Client: The target is the SOS mutagenesis protein UmuD from Acetobacter.

Target sequence: MTTGYAGDRTTGFASPASDAIEGPIDLSEVLSLSKPNRYPVRVSGTSFSSRGVMNGDVLIADTVGAPASGRLVIASVSGQIILAELRNDHGRWLLISGDGSSQPLYVDPAKDVEIWGTVTALVRTEV

Starting minibinder: GALKELEAAFERYAEVRKSKDEKERRRAVRNLLRAPRRYPREAYGADEEEKRAVYRLKLKMIDIMEVVDSFQ

This is the structural model for those sequences.
């Protein structure tokens, strides 16, 4: 029998000590929802399907971390809470829709265009 | 305190989020988005009951707070 392939474990076991030591995964800790700066929001729409975001998904936003170009952010545009991709455009932050359906907007808190937080996790409960 | 501010901002948003009064909605959203930044990090580890209250509030936010992915 050639065994050098498949992870064919003729012993067929995972180390019990390894499993026992790690214990159950605590999903609230993985998602960091217990932290004061982490907040869940529910997605309405499909513009970011290319990034794997679907209608009804729950996104976890980090409201204190520094934003970065290329990240998904939650922002406010004239009293509407929105999901956008953030882009650095020559030192200015620009909000971009996922499918090109909305005109890009520069971040400007004086005009009610303001970043709230950066998306750090996605939870999908109905697949 | 910061928890009371967060709770008040959420409740106000929940009240007005579908209102036709655009000025009320904009004010409520502004307050909702800014309240978390006032939540002191030092309180995070100091009061387990406050942490639980914030967690329960976040779970309620899932049902009320929606983000849209189209803007203009």

All structures and binding effects here come from computation, not measurement.

The first step changes the binder with Tyr44Ile and Val67Tyr. What happens?

Consultant: Binder Tyr44 rests on target Lys35 and Pro36, while binder Val67 sits among hydrophobic side chains and pairs its backbone with target Arg42 and Ser44. The step is predicted to be deleterious. Ile44 makes no steady contact and Tyr67 loses the pairing, perhaps because its ring pushes the strands apart.

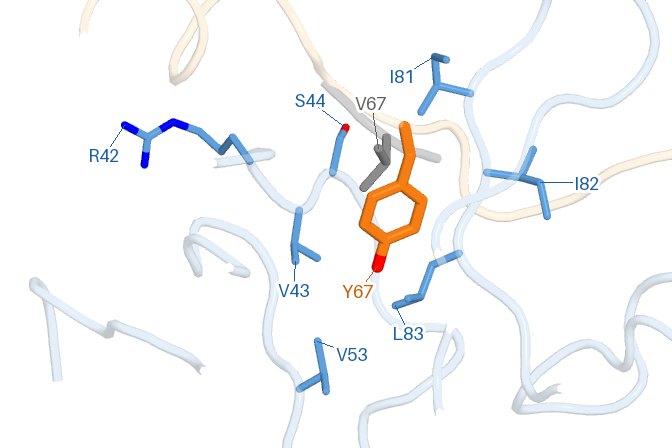
Val67Tyr by target Arg42, Ser44 and Ile81, with the old side chain gray, the new one orange and target residues blue. Dashes in these pictures mark polar contacts in a single prediction; the description keeps to bonds found in a majority of the models.

Client: What about Arg26Leu with Phe71Tyr?

Consultant: Binder Arg26 forms a salt bridge with target Asp112, and Phe71 lies against target Ile82, Leu95 and Leu105. This version is predicted to bind more tightly and becomes the working design. Leu26 touches target Gly79 and Asp112, while Tyr71 adds a hydrogen bond to the target's Leu95 backbone. That bond may help, though this step cannot separate the changes.

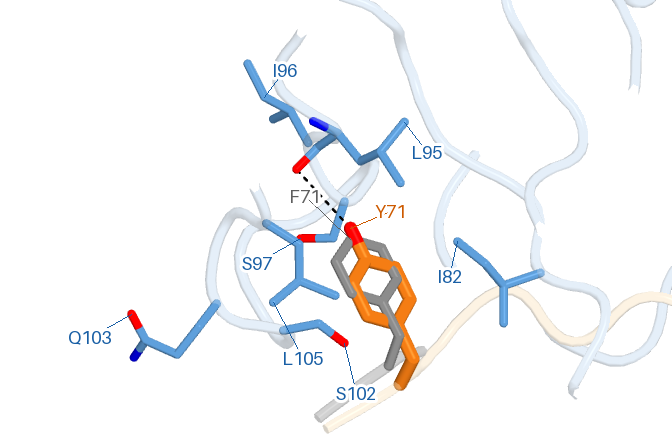
Phe71Tyr among target Ile82, Leu95, Ser102 and Leu105.

Client: And Leu32Val with Leu33Trp, in the second helix?

Consultant: Both binder leucines touch target Trp116, with Leu32 also on target Tyr39 and Leu33 on target Thr63. A large loss is predicted. Trp33 reaches further across the target, but Val32 gives up its packing against both rings, which the added bulk may not repay.

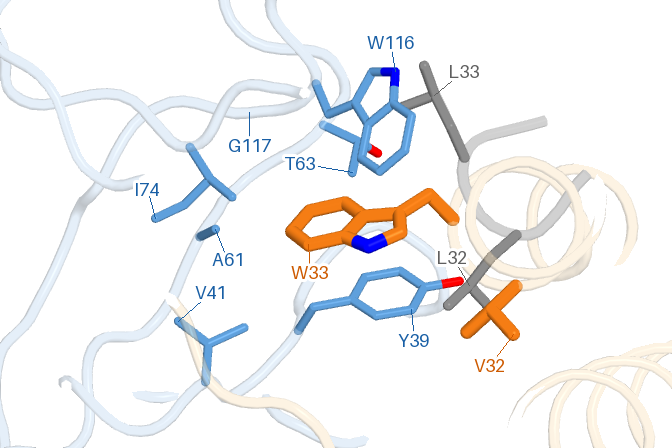
Leu32Val and Leu33Trp near target Tyr39, Thr63 and Trp116.

Client: How do Arg37Pro and Ala43Gly fare?

Consultant: Binder Arg37 only grazes target Thr63, and Ala43 brushes the target loop around Lys35. The result is expected to be a much weaker binder. Pro37 meets target Pro36, and Gly43 has no lasting contact. Proline probably disturbs the second helix, and glycine may loosen the following loop.

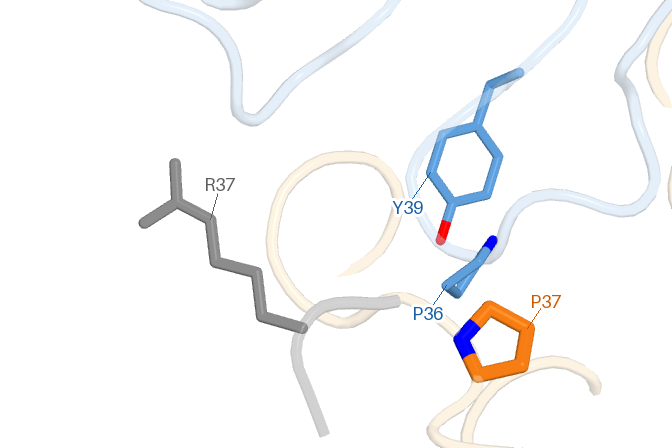
Arg37Pro near target Pro36 and Tyr39, with the old binder laid onto the new pose.

Client: What do Glu22His and Met65Trp do?

Consultant: Binder Glu22 hardly reaches target Ser78, while Met65 nestles against target Tyr39, Val41 and Trp116. The pair is predicted to be strongly deleterious. His22 bonds to the Ser78 backbone, and Trp65 trades Tyr39 for target Ile81. Binder Leu32 loses its hold on Tyr39 and Trp116, suggesting that the new ring crowds a shared site.

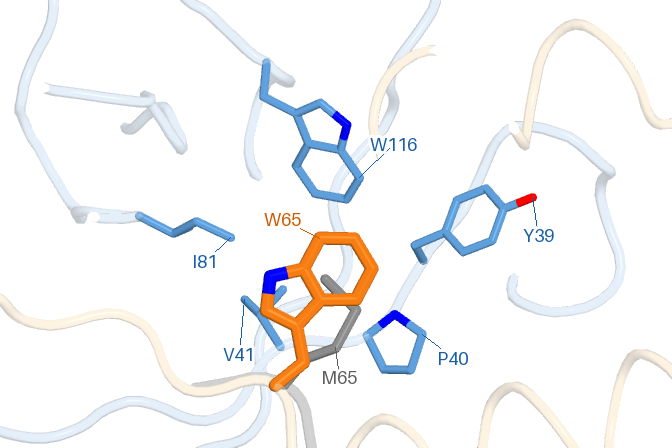
Met65Trp beside target Tyr39, Val41, Ile81 and Trp116.

Client: What comes of Tyr13Phe with Val29Thr?

Consultant: Binder Tyr13 touches target Ile81, and Val29 touches target Gly79. This variant is predicted to bind more weakly. Phe13 keeps its contact and Thr29 bonds to the Gly79 backbone, but binder Arg25 lets go of that same target turn, possibly offsetting the new bond.

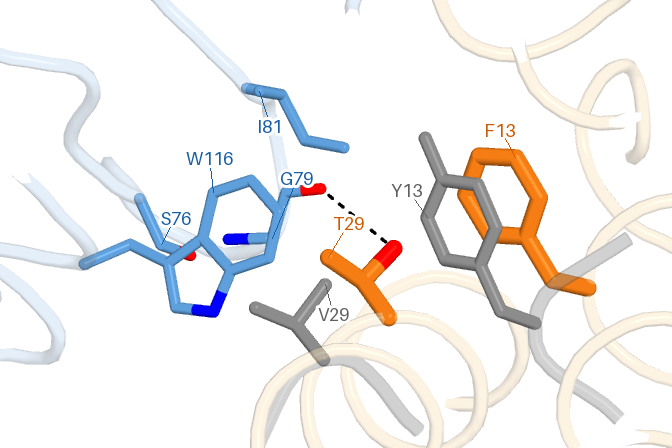
Tyr13Phe and Val29Thr near target Gly79 and Ile81.

Client: And Tyr71Asn alone?

Consultant: Binder Tyr71 lies on target Ile82, Ser102 and Leu105. The change brings a large predicted loss. Asn71 hydrogen-bonds to target Ser101 but leaves the hydrophobic patch, which suggests that covering it with a ring matters more than a polar contact nearby.

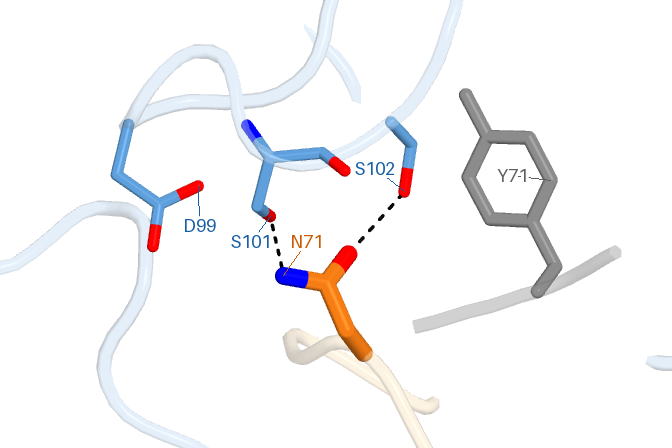
Tyr71Asn near target Asp99, Ser101 and Ser102, with the old binder laid onto the new pose.

Client: Does reversing a charge with Glu22Lys matter?

Consultant: Binder Glu22 sits at the rim, just brushing target Ser78. The change is predicted to be neutral and is not kept. Lys22 is equally peripheral, so neither charge seems to find a partner.

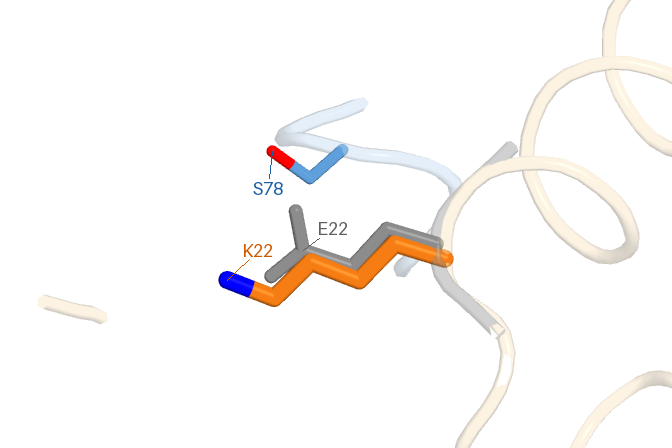
Glu22Lys near target Ser78.

Client: How about Leu32Arg with Glu66Asn?

Consultant: Binder Leu32 leans on target Tyr39 and Trp116, and Glu66 hydrogen-bonds to target Ser44. This is expected to be a far weaker binder. Its placement is too uncertain to describe contacts. A charge at a hydrophobic site could be costly, but that is conjecture.

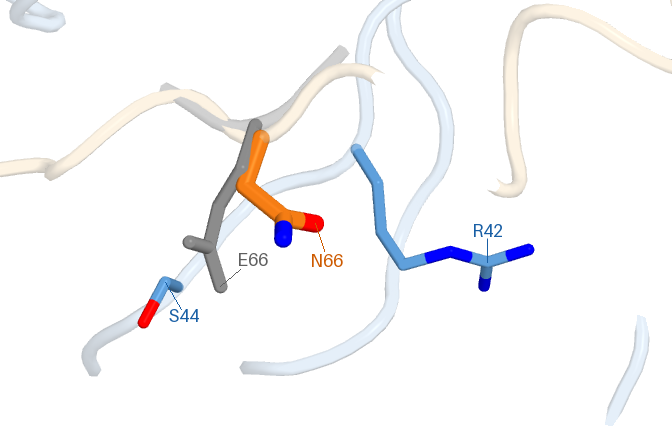
Glu66Asn by target Arg42 and Ser44.

Client: What does Arg30Lys do?

Consultant: Binder Arg30 forms salt bridges with target Asp112 and Glu114. The swap is predicted to be strongly deleterious. Lys30 keeps only Asp112, probably because its compact amine cannot span both acids as arginine's broad guanidinium group does.

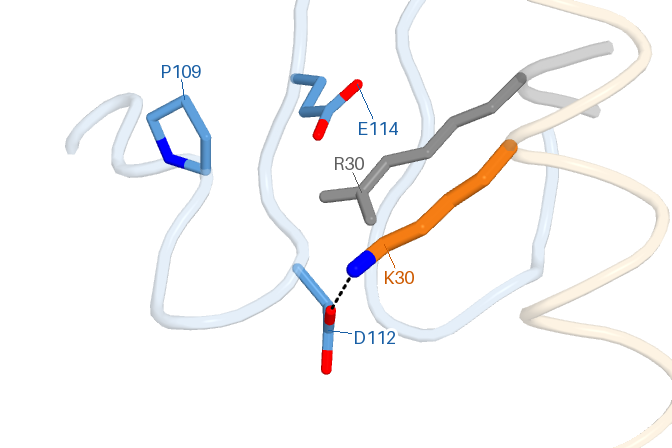
Arg30Lys facing target Asp112 and Glu114.

Client: And Lys58Ile, in the third helix?

Consultant: Binder Lys58 hydrogen-bonds to the backbone of target Leu33, Lys35 and Arg38. The variant is predicted to bind much more weakly. Ile58 touches target Leu33 and Pro40, but its side chain cannot donate hydrogen bonds, so the loop's carbonyls likely lose their partner.

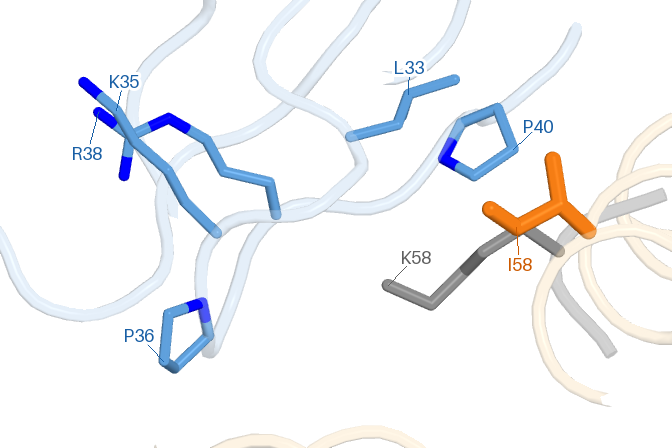
Lys58Ile beside target Leu33, Lys35, Arg38 and Pro40.

Client: What happens with Leu33Arg on the binder?

Consultant: This leucine rests on target Thr63 and Trp116. The change is predicted to be beneficial and joins the working design. Arg33 keeps both contacts and hydrogen-bonds to the backbone of each. Its long stem appears to stand in for leucine while its tip adds polar bonds.

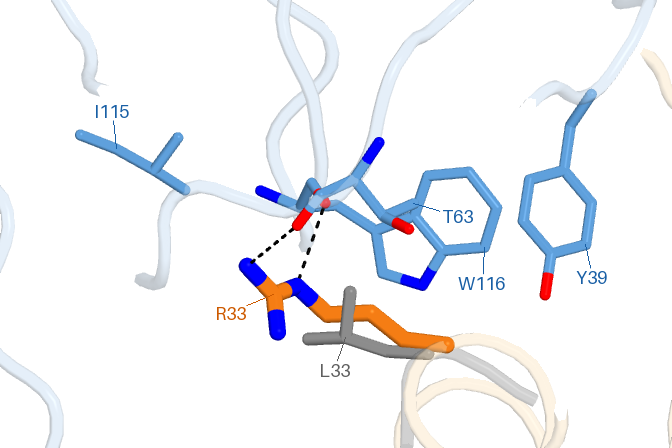
Leu33Arg near target Thr63 and Trp116.

Client: What about Leu32Tyr with Ile62Met?

Consultant: Binder Leu32 contacts target Tyr39 and Trp116, and Ile62 sits on target Pro40. The predicted loss is large. Tyr32 keeps its partners and Met62 extends to target Val41, Arg42 and Val58, so their own contacts do not explain it. Binder Leu6 and Met61 come off target Tyr39, hinting at crowding.

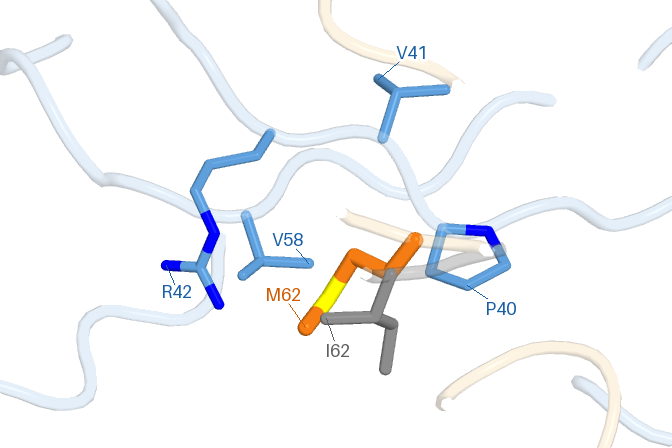
Ile62Met against target Pro40, Val41, Arg42 and Val58.

Client: How do Pro36Leu and Asp69Thr fare?

Consultant: Binder Pro36, in the second helix, touches the target's own Pro36, while Asp69 hydrogen-bonds to the target loop at Thr46 and Ser47. This is expected to be a stronger binder, and both changes enter the working design. Thr69 preserves those bonds, Leu36 reaches target Tyr39 and Trp116, and binder Arg33 gains a salt bridge with target Glu114. Better packing and a more regular helix are plausible reasons, though neither change is isolated.

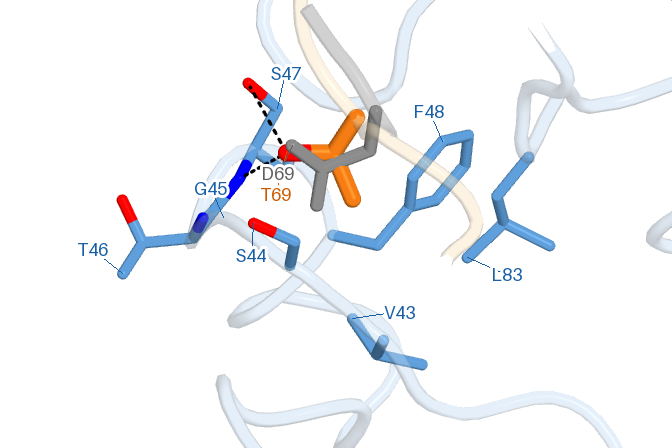
Asp69Thr along target Ser44, Thr46, Ser47 and Phe48.

Client: And Arg30Tyr with Tyr39Thr on the binder?

Consultant: Arg30 now pairs with target Asp112, and binder Tyr39 lies on target Pro36. The step is predicted to be deleterious. Tyr30 merely grazes target Glu114 and Thr39 has no stable contact, so either the missing charge or the missing ring could be responsible.

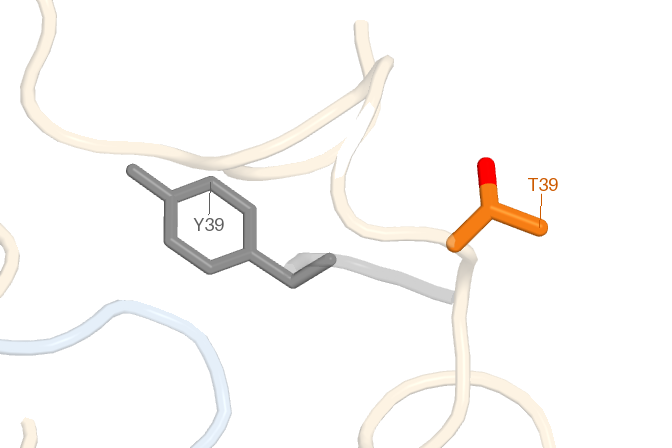
Tyr39Thr, with the old binder laid onto the new pose and no target residue close enough to draw.

Client: What do Met61Gln and Glu66Asp do?

Consultant: Binder Met61 covers target Tyr39 and Pro40, while Glu66 now only skims target Arg42, Ser44 and Ile81. This version is predicted to bind far more weakly. Gln61 stays on Tyr39 and bonds to the Pro40 backbone, and Asp66 remains marginal. The contacts offer little explanation, though burying an amide can be costly and aspartate suits strands poorly.

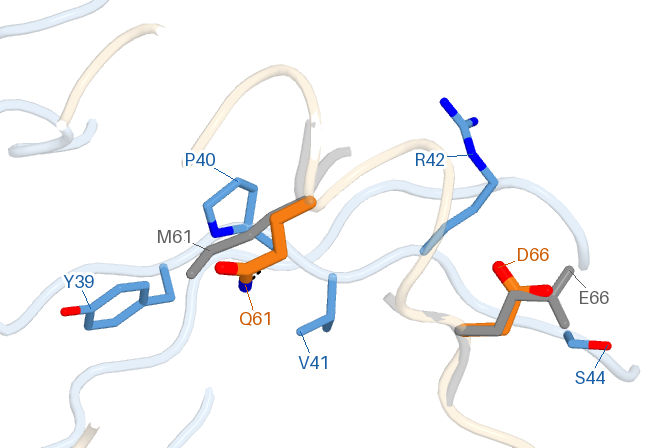
Met61Gln and Glu66Asp along target Tyr39, Pro40, Arg42 and Ser44.

Client: What comes of Thr69Leu with Tyr71Arg?

Consultant: Binder Thr69 bonds to target Thr46 and Ser47, and Tyr71 covers target Ile82 and Leu105. Together they give a large predicted loss. Leu69 still fits against the loop but drops those bonds, and Arg71 scarcely reaches target Asp99 and Ser101. The binder's tail probably loses both its polar and its hydrophobic grip.

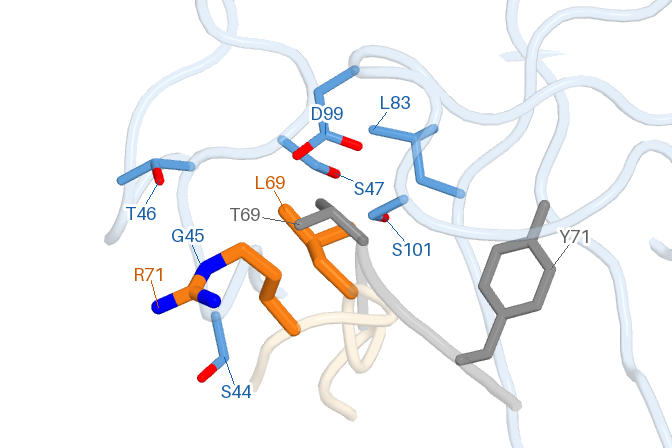
Thr69Leu and Tyr71Arg near target Thr46, Ser47, Asp99 and Ser101.

Client: What if Leu26Arg restores the original residue?

Consultant: Binder Leu26 touches target Ser78 and Asp112. The reversal is predicted to be neutral, so leucine stays. Arg26 regains its salt bridge with Asp112 to no clear benefit. That suggests Phe71Tyr drove the earlier predicted gain, although the surrounding design has since changed.

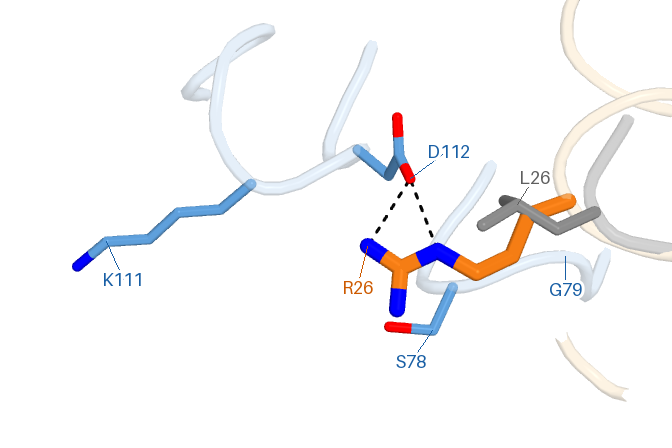
Leu26Arg near target Ser78, Gly79 and Asp112.

Client: And Arg33Val with Val67Ala?

Consultant: Binder Arg33 engages target Glu114, Ile115 and Trp116, while Val67 nests among target Val41, Val43, Ile74, Ile81 and Ile82. A weaker binder is expected. Val33 retains only Trp116. Ala67 keeps the strand pairing but no longer reaches Val41, Val43 or Ile74. Lost polar bonds and an underfilled pocket may both contribute.

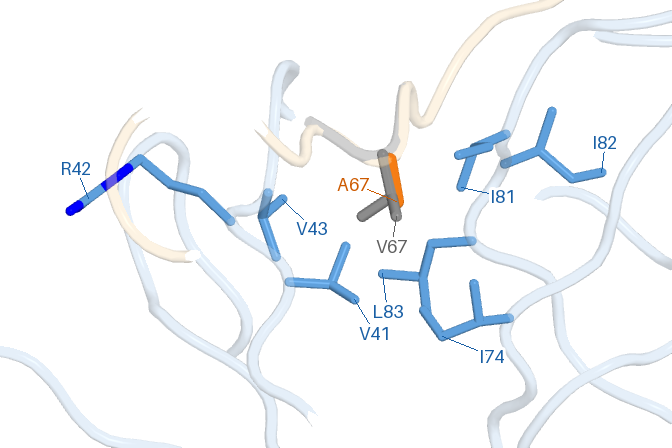
Val67Ala among target Val41, Val43, Ile74 and Ile81.

Client: Which design comes out best overall?

Consultant: The one carrying Arg26Leu, Leu33Arg, Pro36Leu, Asp69Thr and Phe71Tyr. It is predicted to bind much more tightly than the start, with a confidently modelled interface.

Final sequence: GALKELEAAFERYAEVRKSKDEKERLRAVRNLRRALRRYPREAYGADEEEKRAVYRLKLKMIDIMEVVTSYQ

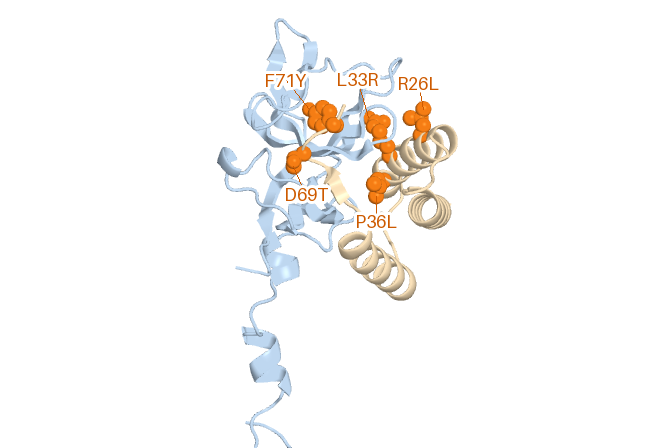
The final complex, with the target pale blue, the binder pale orange and side chains that differ from the start as orange spheres.

Client: So what does this target want from a binder?

Consultant: The predictions favor a short binder strand whose backbone pairs with target Arg42 and Ser44 on one side and Ile81 and Leu83 on the other, with valine at binder position 67 filling the pocket between. Beyond it, they favor a small hydrogen-bonding residue at 69 for target Thr46 and Ser47, and an aromatic ring at 71 over target Ile82 and Leu105.

On the binder's helices, they favor leucines at 32 and 36 and methionine at 61 around target Tyr39 and Trp116. Arginines at 30 and 33 serve target Asp112, Glu114 and nearby backbone, and lysine at 58 holds the target loop around Lys35. Binder positions 22 and 26 appear more tolerant.

The clearest things to avoid, each a large predicted loss alone, are asparagine at binder position 71, isoleucine at 58 and even lysine at 30. Paired changes argue less directly against proline at 37, tryptophan at 33 or 65, replacing Leu32, and a much larger or smaller residue at 67. Extra contacts tend to bring no predicted gain when they displace existing ones.